# Shaping a nanobody against Tritrichomonas foetus thioredoxin

A lysine set among glutamates marks one helix of thioredoxin from *Tritrichomonas foetus*. That helix, a neighbouring strand and nearby loops formed most of the site for a designed nanobody. All structures and binding effects described here were inferred by computation, not observed in experiments.

Target sequence: MNLDNFIDFNENKEKITEKIKSTNGLVVVDFMSPTCSDCRRLAAGLPSVVKAHPDVLFLAVDVSKVETARDDWDIQHIPDVRFYKGSAEHIATIVEGLANQVEEKIRELK

Starting nanobody: QVQLQESGGGLVQAGGSLRLSCAASGSGVSSYTLGWYRQAPGKEREFVAGITRRGYPKYADSVKGRFTISRDNDTVYLQMNSLKPEDTAVYYCAADTAIYTPRAEYVKYWGQGTQVTVSS

Co-folded model of the target and the binder:
Amino acid sequence: MNLDNFIDFNENKEKITEKIKSTNGLVVVDFMSPTCSDCRRLAAGLPSVVKAHPDVLFLAVDVSKVETARDDWDIQHIPDVRFYKGSAEHIATIVEGLANQVEEKIRELK
Amino acid sequence: QVQLQESGGGLVQAGGSLRLSCAASGSGVSSYTLGWYRQAPGKEREFVAGITRRGYPKYADSVKGRFTISRDNDTVYLQMNSLKPEDTAVYYCAADTAIYTPRAEYVKYWGQGTQVTVSS
Repeated sequence: MNLDNFIDFNENKEKITEKIKSTNGLVVVDFMSPTCSDCRRLAAGLPSVVKAHPDVLFLAVDVSKVETARDDWDIQHIPDVRFYKGSAEHIATIVEGLANQVEEKIRELK
Repeated sequence: QVQLQESGGGLVQAGGSLRLSCAASGSGVSSYTLGWYRQAPGKEREFVAGITRRGYPKYADSVKGRFTISRDNDTVYLQMNSLKPEDTAVYYCAADTAIYTPRAEYVKYWGQGTQVTVSS
């Protein structure tokens, strides 16, 4: 996996938002948990997507480690994948998706 | 390609109800999120509601508590209760990988639209 554009970023909303705003280009934030089977299914496919899109920043946020994340981000179902481009307002959300769907949306948003 | 066909629009008095339907067909449609957008005259097309293939719904704040989205396989429904004149718009069925895509230019597939008119 290309590790430069994939970061485990278990930070609070303020720090995640700062990272989004400071990144030139598309940012994909995966709100997940390692114990969620749908999250593991998404994670199994993500390495090929990360490698194919070195110009996209991927952040993984483990909601079991960031206790405030579900409330701060209004997350009710995981995986919750949000797409950002230069603003704190996300431009798409995929819930319970697969890696090919995430990649399809990346291609549409670039 | 995905094709979307809406039905159920019409004229209704304020406080009334309508139920919209949309039949989706085409390659890969079972894995898409289905949803509804609306466009009032002179306004941008805006998100109303979306629902994943497993039935997880999302609503715009302006319709929460009044509208209910539901799904039976590749048919999506929008039950619209307590309708207001502000709900008057052309309602478009949409198919997309994302449950929420506020900018309409990033939505993958559109239906032809069905008119909903709410009289005072």

Numbering runs sequentially along each chain rather than by an antibody scheme, and residues belong to the nanobody unless marked as the target's. Initially, CDR3 lay along the strand and helix, CDR1 touched the helix, and CDR2 reached target Asp38, His77 and Val95. Each step modified the running best.

## Step 1: Positions 54, 56 and 96

Arg54 to Lys, Tyr56 to Glu and Asp96 to Arg were predicted to be severely damaging, leaving no reliable pose. Arg54 and Asp96 had formed salt bridges with target Asp38 and Lys105, respectively, while Tyr56 lay against target His77 and Val95. Reversing the charge at 96 may have turned attraction into repulsion, although that substitution was not isolated.

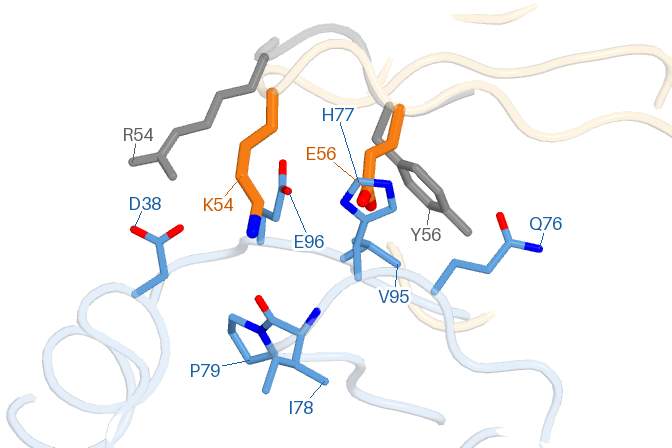
Arg54 to Lys and Tyr56 to Glu on the earlier pose near target Asp38 and His77, with old side chains gray, new ones orange and target residues blue. In every panel, a dashed line is a polar contact in that particular model; only those that persist from model to model count as bonds in the text.

## Step 2: Positions 31 and 102

Ser31 to Tyr and Pro102 to Ser improved predicted binding, giving a new running best. Position 31 kept its backbone hydrogen bond to target Gln101. Pro102 had rested against target Ile91, whereas serine bonded to it backbone to backbone. Serine has the amide hydrogen that proline lacks, which may suit a strand edge. The pose also shifted, bringing Thr52 against target Val95.

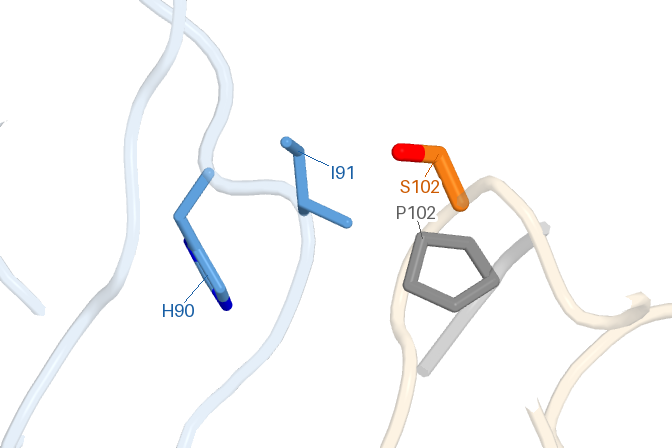
Pro102 to Ser beside target His90 and Ile91.

## Step 3: Positions 98, 100, 103 and 106

With Ala98 to Glu, Tyr100 to Phe, Arg103 to Asn and Tyr106 to Phe, the design was far less likely to bind, by the model, and could not be placed confidently. Ala98 and Tyr100 had contacted target Lys105, while Arg103 and Tyr106 met target Ile91 and Leu109, respectively. Phenylalanine lacks the hydroxyl that probably hydrogen-bonded Tyr100 to that lysine, one possible cost.

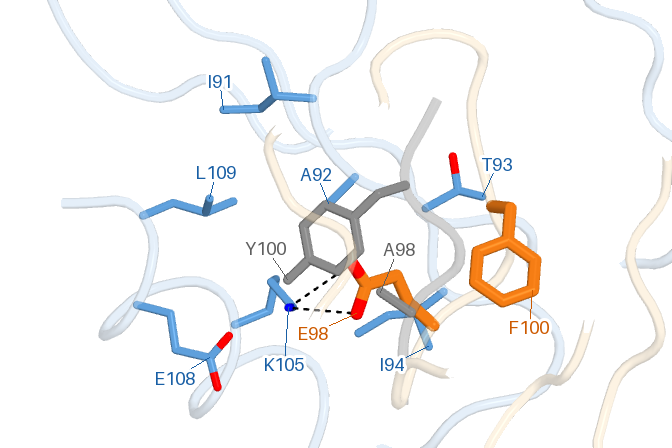
Ala98 to Glu and Tyr100 to Phe near target Ile91 and Lys105.

## Step 4: Positions 56, 58, 98 and 100

After Tyr56 to Arg, Lys58 to Arg, Ala98 to Gly and Tyr100 to Leu, the modelled interface deteriorated sharply. Arg56 hydrogen-bonded to target His77, and Arg58 paired with target Asp74. However, positions 98 and 100 left target Lys105, and in the shifted pose Arg54 lost target Asp38. The new polar contacts apparently could not compensate.

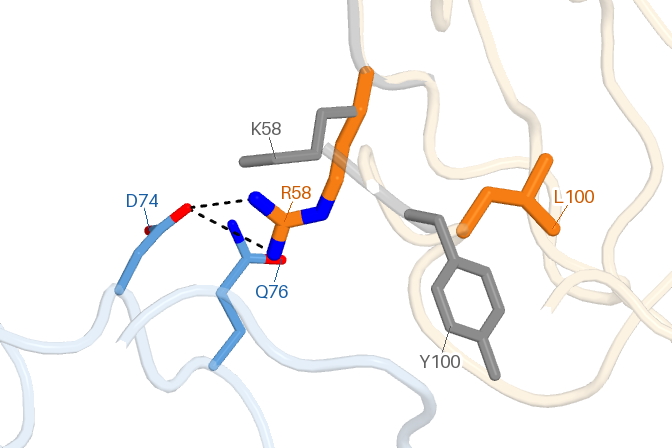
Lys58 to Arg and Tyr100 to Leu, with the old binder laid onto the new pose and target Asp74 and Gln76 drawn.

## Step 5: Positions 53, 56 and 103

Arg53 to Phe, Tyr56 to His and Arg103 to Thr greatly reduced predicted binding. Position 53 remained peripheral, and His56 stayed against target His77 while hydrogen-bonding to target Glu96. The shorter Thr103 only grazed target Ile91, where arginine had packed, and Tyr31 lost its bond to target Gln101. These losses do not clearly explain so large a decline.

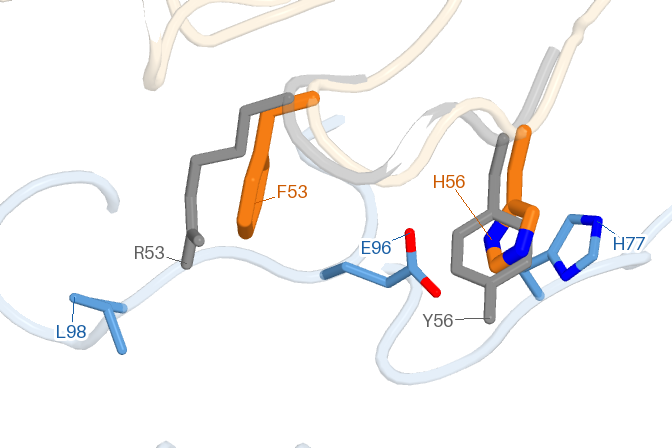
Tyr56 to His and Arg53 to Phe near target His77, Glu96 and Leu98.

## Step 6: Positions 97, 98 and 101

Thr97 to Gln, Ala98 to Trp and Thr101 to Ser were predicted to be highly damaging, and no dependable pose emerged. Thr97 and Ala98 had sat against target Gln101 and Lys105, while Thr101 hydrogen-bonded to target His90 and Ile91. Tryptophan may have been too bulky beside the helix.

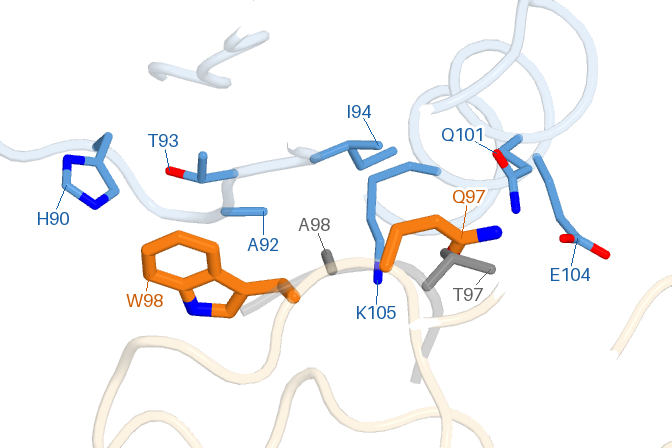
Ala98 to Trp and Thr97 to Gln near target Ile94, Gln101 and Lys105.

## Step 7: Positions 56, 99 and 100

Tyr56 to Gly, Ile99 to Glu and Tyr100 to Met made binding much less likely, by the model, and left the pose uncertain. They removed side chains that had lain against target His77, Thr93 and Ala92, respectively. Replacing isoleucine with a charged group at the strand probably added a cost for shedding water.

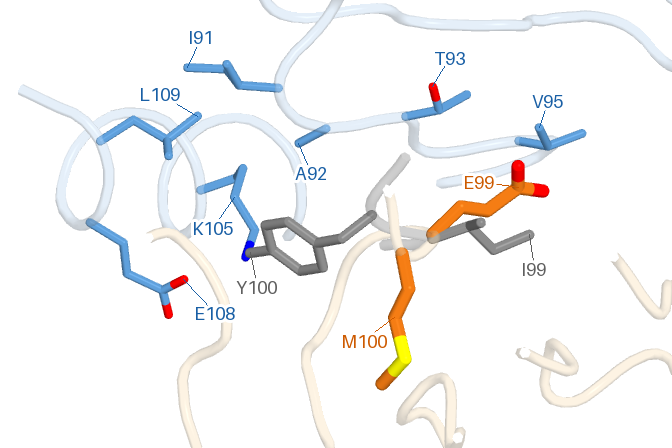
Ile99 to Glu and Tyr100 to Met near target Thr93, Val95 and Lys105.

## Step 8: Positions 97, 98 and 106

Thr97 to Ser, Ala98 to Val and Tyr106 to Ser were predicted to be advantageous and were carried forward. Ser97 stayed against target Gln101, while Val98 added target Thr93 and Ile94 to alanine's contact with target Lys105. Ser106 exchanged packing against target Leu109 for a backbone hydrogen bond to that lysine. Tyr100 regained backbone pairing with target Thr93, suggesting a better seated loop.

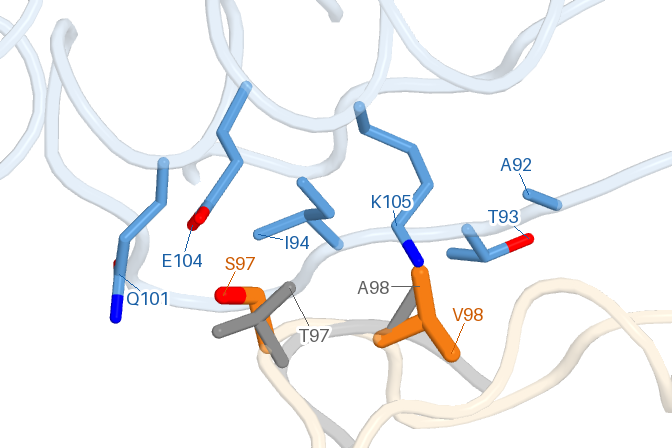
Ala98 to Val and Thr97 to Ser near target Ile94, Gln101 and Lys105.

## Step 9: Positions 31, 100, 102 and 108

With Tyr31 to Ile, Tyr100 to Asp, Ser102 to Arg and Lys108 to Phe, predicted binding fell steeply, and no convincing pose remained. Tyr31 had only brushed the target, but Tyr100 and Ser102 had paired with its strand, and Lys108 with target Glu104. Losing both the ring at 100 and that salt bridge plausibly contributed.

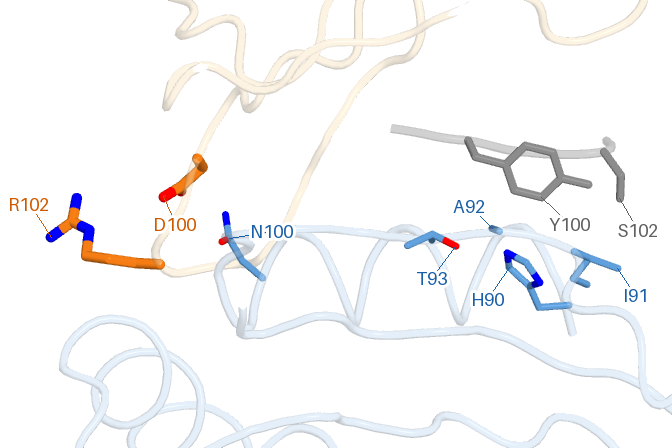
Tyr100 to Asp and Ser102 to Arg on the earlier pose, near target His90 through Thr93.

## Step 10: Positions 52, 98, 103 and 108

Thr52 to Lys, Val98 to Met, Arg103 to Ser and Lys108 to Leu were predicted to be very damaging, with no trustworthy placement. Leucine could not keep the salt bridge to target Glu104, and serine was probably too short to span target Ile91 and Leu109 as arginine had. Longer side chains at 52 and 98 may have crowded target Val95 and Ile94.

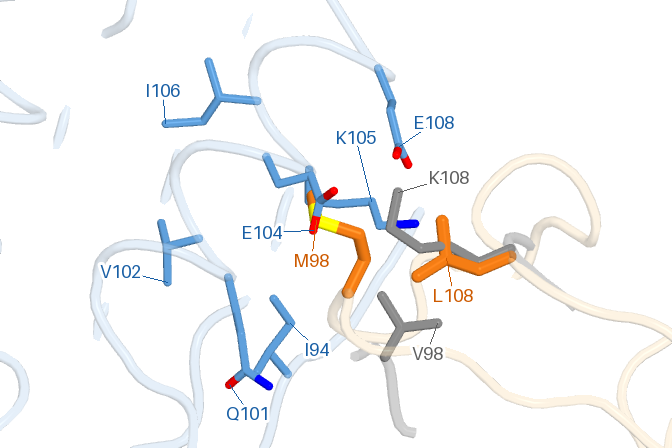
Val98 to Met and Lys108 to Leu on the earlier pose, near target Ile94, Glu104 and Lys105.

## Step 11: Positions 33 and 98

Thr33 to Ala and Val98 to Ala caused the modelled interface to deteriorate greatly. Position 33 had no stable target contact before or after. Ala98 retained target Ile94 and Lys105 but lost target Thr93, which also lost its packing with Ile99 and backbone pairing with Tyr100. The loop seemed to have loosened from the strand.

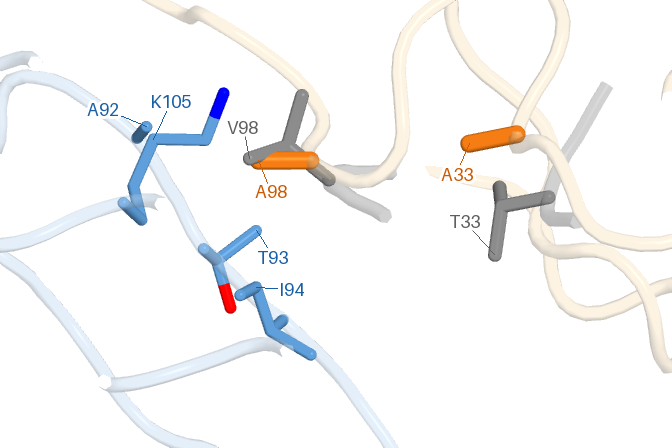
Val98 to Ala and Thr33 to Ala, with target Thr93, Ile94 and Lys105.

## Step 12: Positions 33, 56, 98 and 103

Thr33 to Ala and Val98 to Ala, now joined by Tyr56 to Ser and Arg103 to Tyr, improved predicted binding, and all four entered the running best. Ser56 kept tyrosine's contact with target His77 and added hydrogen bonds to it and to target Glu96. Tyr103 covered target Ile91 and Leu109 as arginine had, perhaps suiting that nonpolar patch better. Ala98 made only glancing contacts, and Tyr31 reached target Leu98.

Comparison with step 11 showed that the substitutions at 56 and 103 together reversed the outcome, though their separate shares remained unknown.

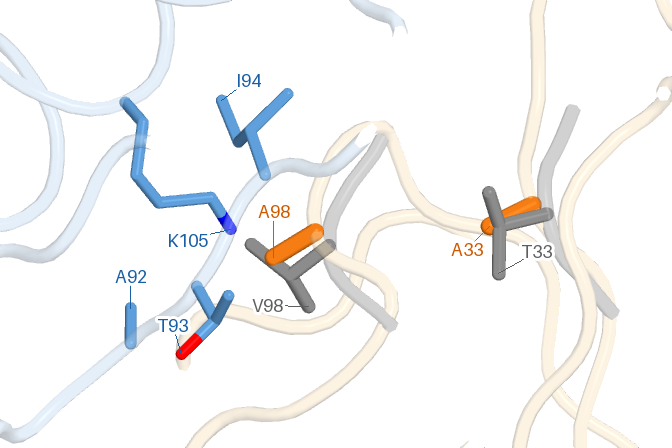
Val98 to Ala and Thr33 to Ala, with target Ala92 through Ile94 and Lys105.

## Step 13: Positions 99 and 101

Ile99 to Thr and Thr101 to Ile left the design far less likely to bind, by the model. Thr99 preserved the backbone pairing but no longer packed against target Thr93 and Val95. Ile101 lost threonine's hydrogen bond to the backbone of target Ile91 and scarcely reached target Ala92. The swap apparently put polar and nonpolar groups where each was less useful.

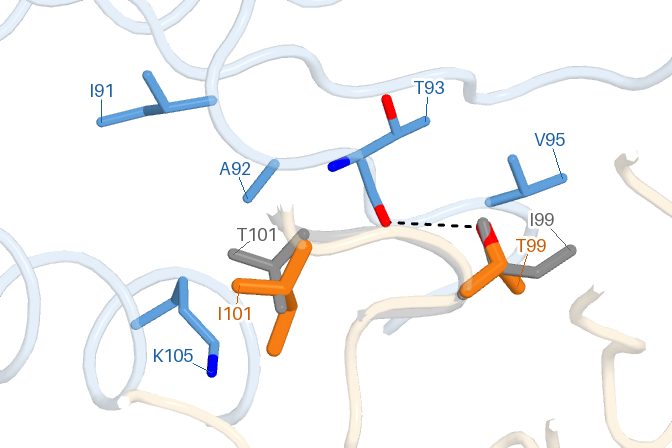
Ile99 to Thr and Thr101 to Ile near target Ile91, Thr93 and Val95.

## Step 14: Positions 54 and 102

Arg54 to Leu and Ser102 to Gly reduced predicted binding, though less drastically. Leucine still touched target Glu96 but could not form the salt bridge with target Asp38. Glycine kept the backbone pairing with target Ile91 but lost serine's additional hydrogen bond there, and Thr101 lost its strand contacts. Either substitution could have been responsible.

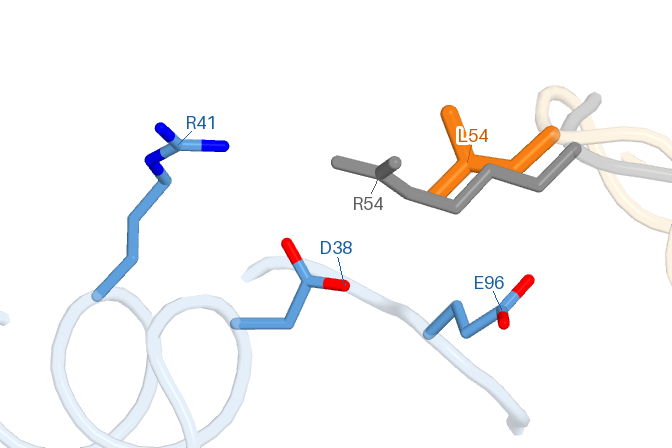
Arg54 to Leu near target Asp38, Arg41 and Glu96.

## Step 15: Positions 54, 99 and 101

Arg54 to Lys, Ile99 to Arg and Thr101 to Ile were predicted to be strongly damaging, and the pose was unresolved. Lysine conserved the charge that had faced target Asp38. Arginine, however, brought charge where isoleucine had met target Val95, and Ile101 lacked a hydroxyl for the strand, both plausible liabilities.

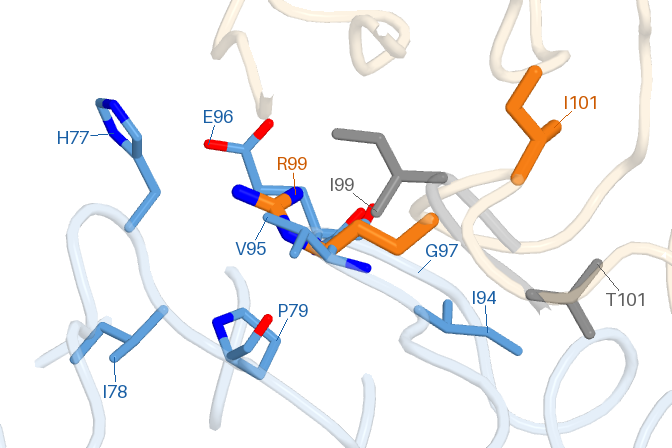
Ile99 to Arg and Thr101 to Ile on the earlier pose, with target His77, Ile94 and Val95.

## Step 16: Positions 54, 96 and 106

Following Arg54 to Lys, Asp96 to Ser and Ser106 to Gly, predicted binding was much reduced, with no credible pose. Asp96 and Ser106 had both engaged target Lys105, through a salt bridge and hydrogen bonding, so that lysine probably lost important partners. Lys54 may also have replaced arginine poorly at target Asp38.

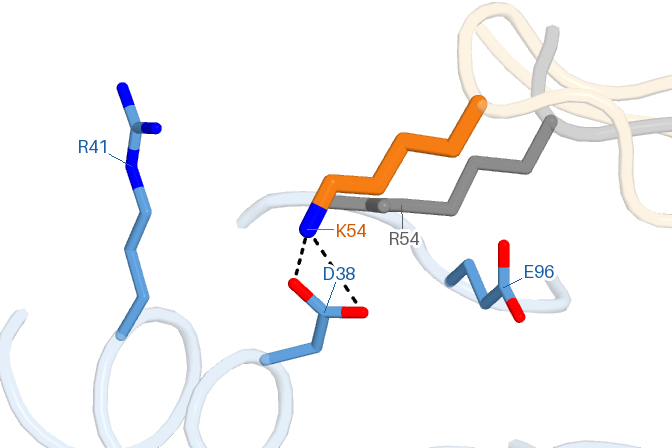
Arg54 to Lys near target Asp38, Arg41 and Glu96.

## The resulting design

The design from step 12 was the best overall, with a confidently modelled interface and predicted binding far better than at the start. It carried Tyr31, Ala33, Ser56, Ser97, Ser102, Tyr103 and Ser106, while position 98 had returned to alanine.

Final nanobody: QVQLQESGGGLVQAGGSLRLSCAASGSGVSYYALGWYRQAPGKEREFVAGITRRGSPKYADSVKGRFTISRDNDTVYLQMNSLKPEDTAVYYCAADSAIYTSYAESVKYWGQGTQVTVSS

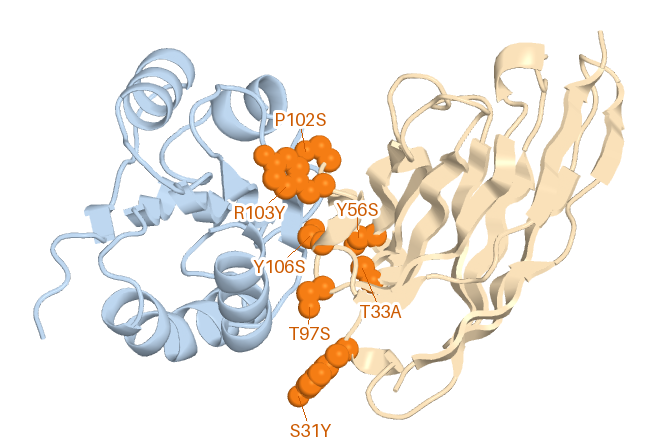
The final complex, with the target pale blue, the nanobody pale orange and side chains that differ from the start as orange spheres.

## What this target wants from a binder

The predictions favored a CDR3 paired with the target strand at Ile91 and Thr93, using nonpolar Ile99, aromatic Tyr100, and small hydroxyl side chains at 101 and 102. Tyr103 covered target Ile91 and Leu109. At the helix, they favored Asp96 and Ser106 beside target Lys105, and Ser97 and Lys108 beside target Glu104. In CDR2, the preferred arrangement had Arg54 at target Asp38 and small hydrogen-bonding residues at 52 and 56 near target Glu96.

Alanine or valine could serve at 98, depending on the other substitutions. The predictions argued against long or bulky side chains there, polar or charged ones at 99, replacing Tyr100 or Thr101, and removing the salt bridges. Because every step combined substitutions, these preferences for individual positions remain inferences.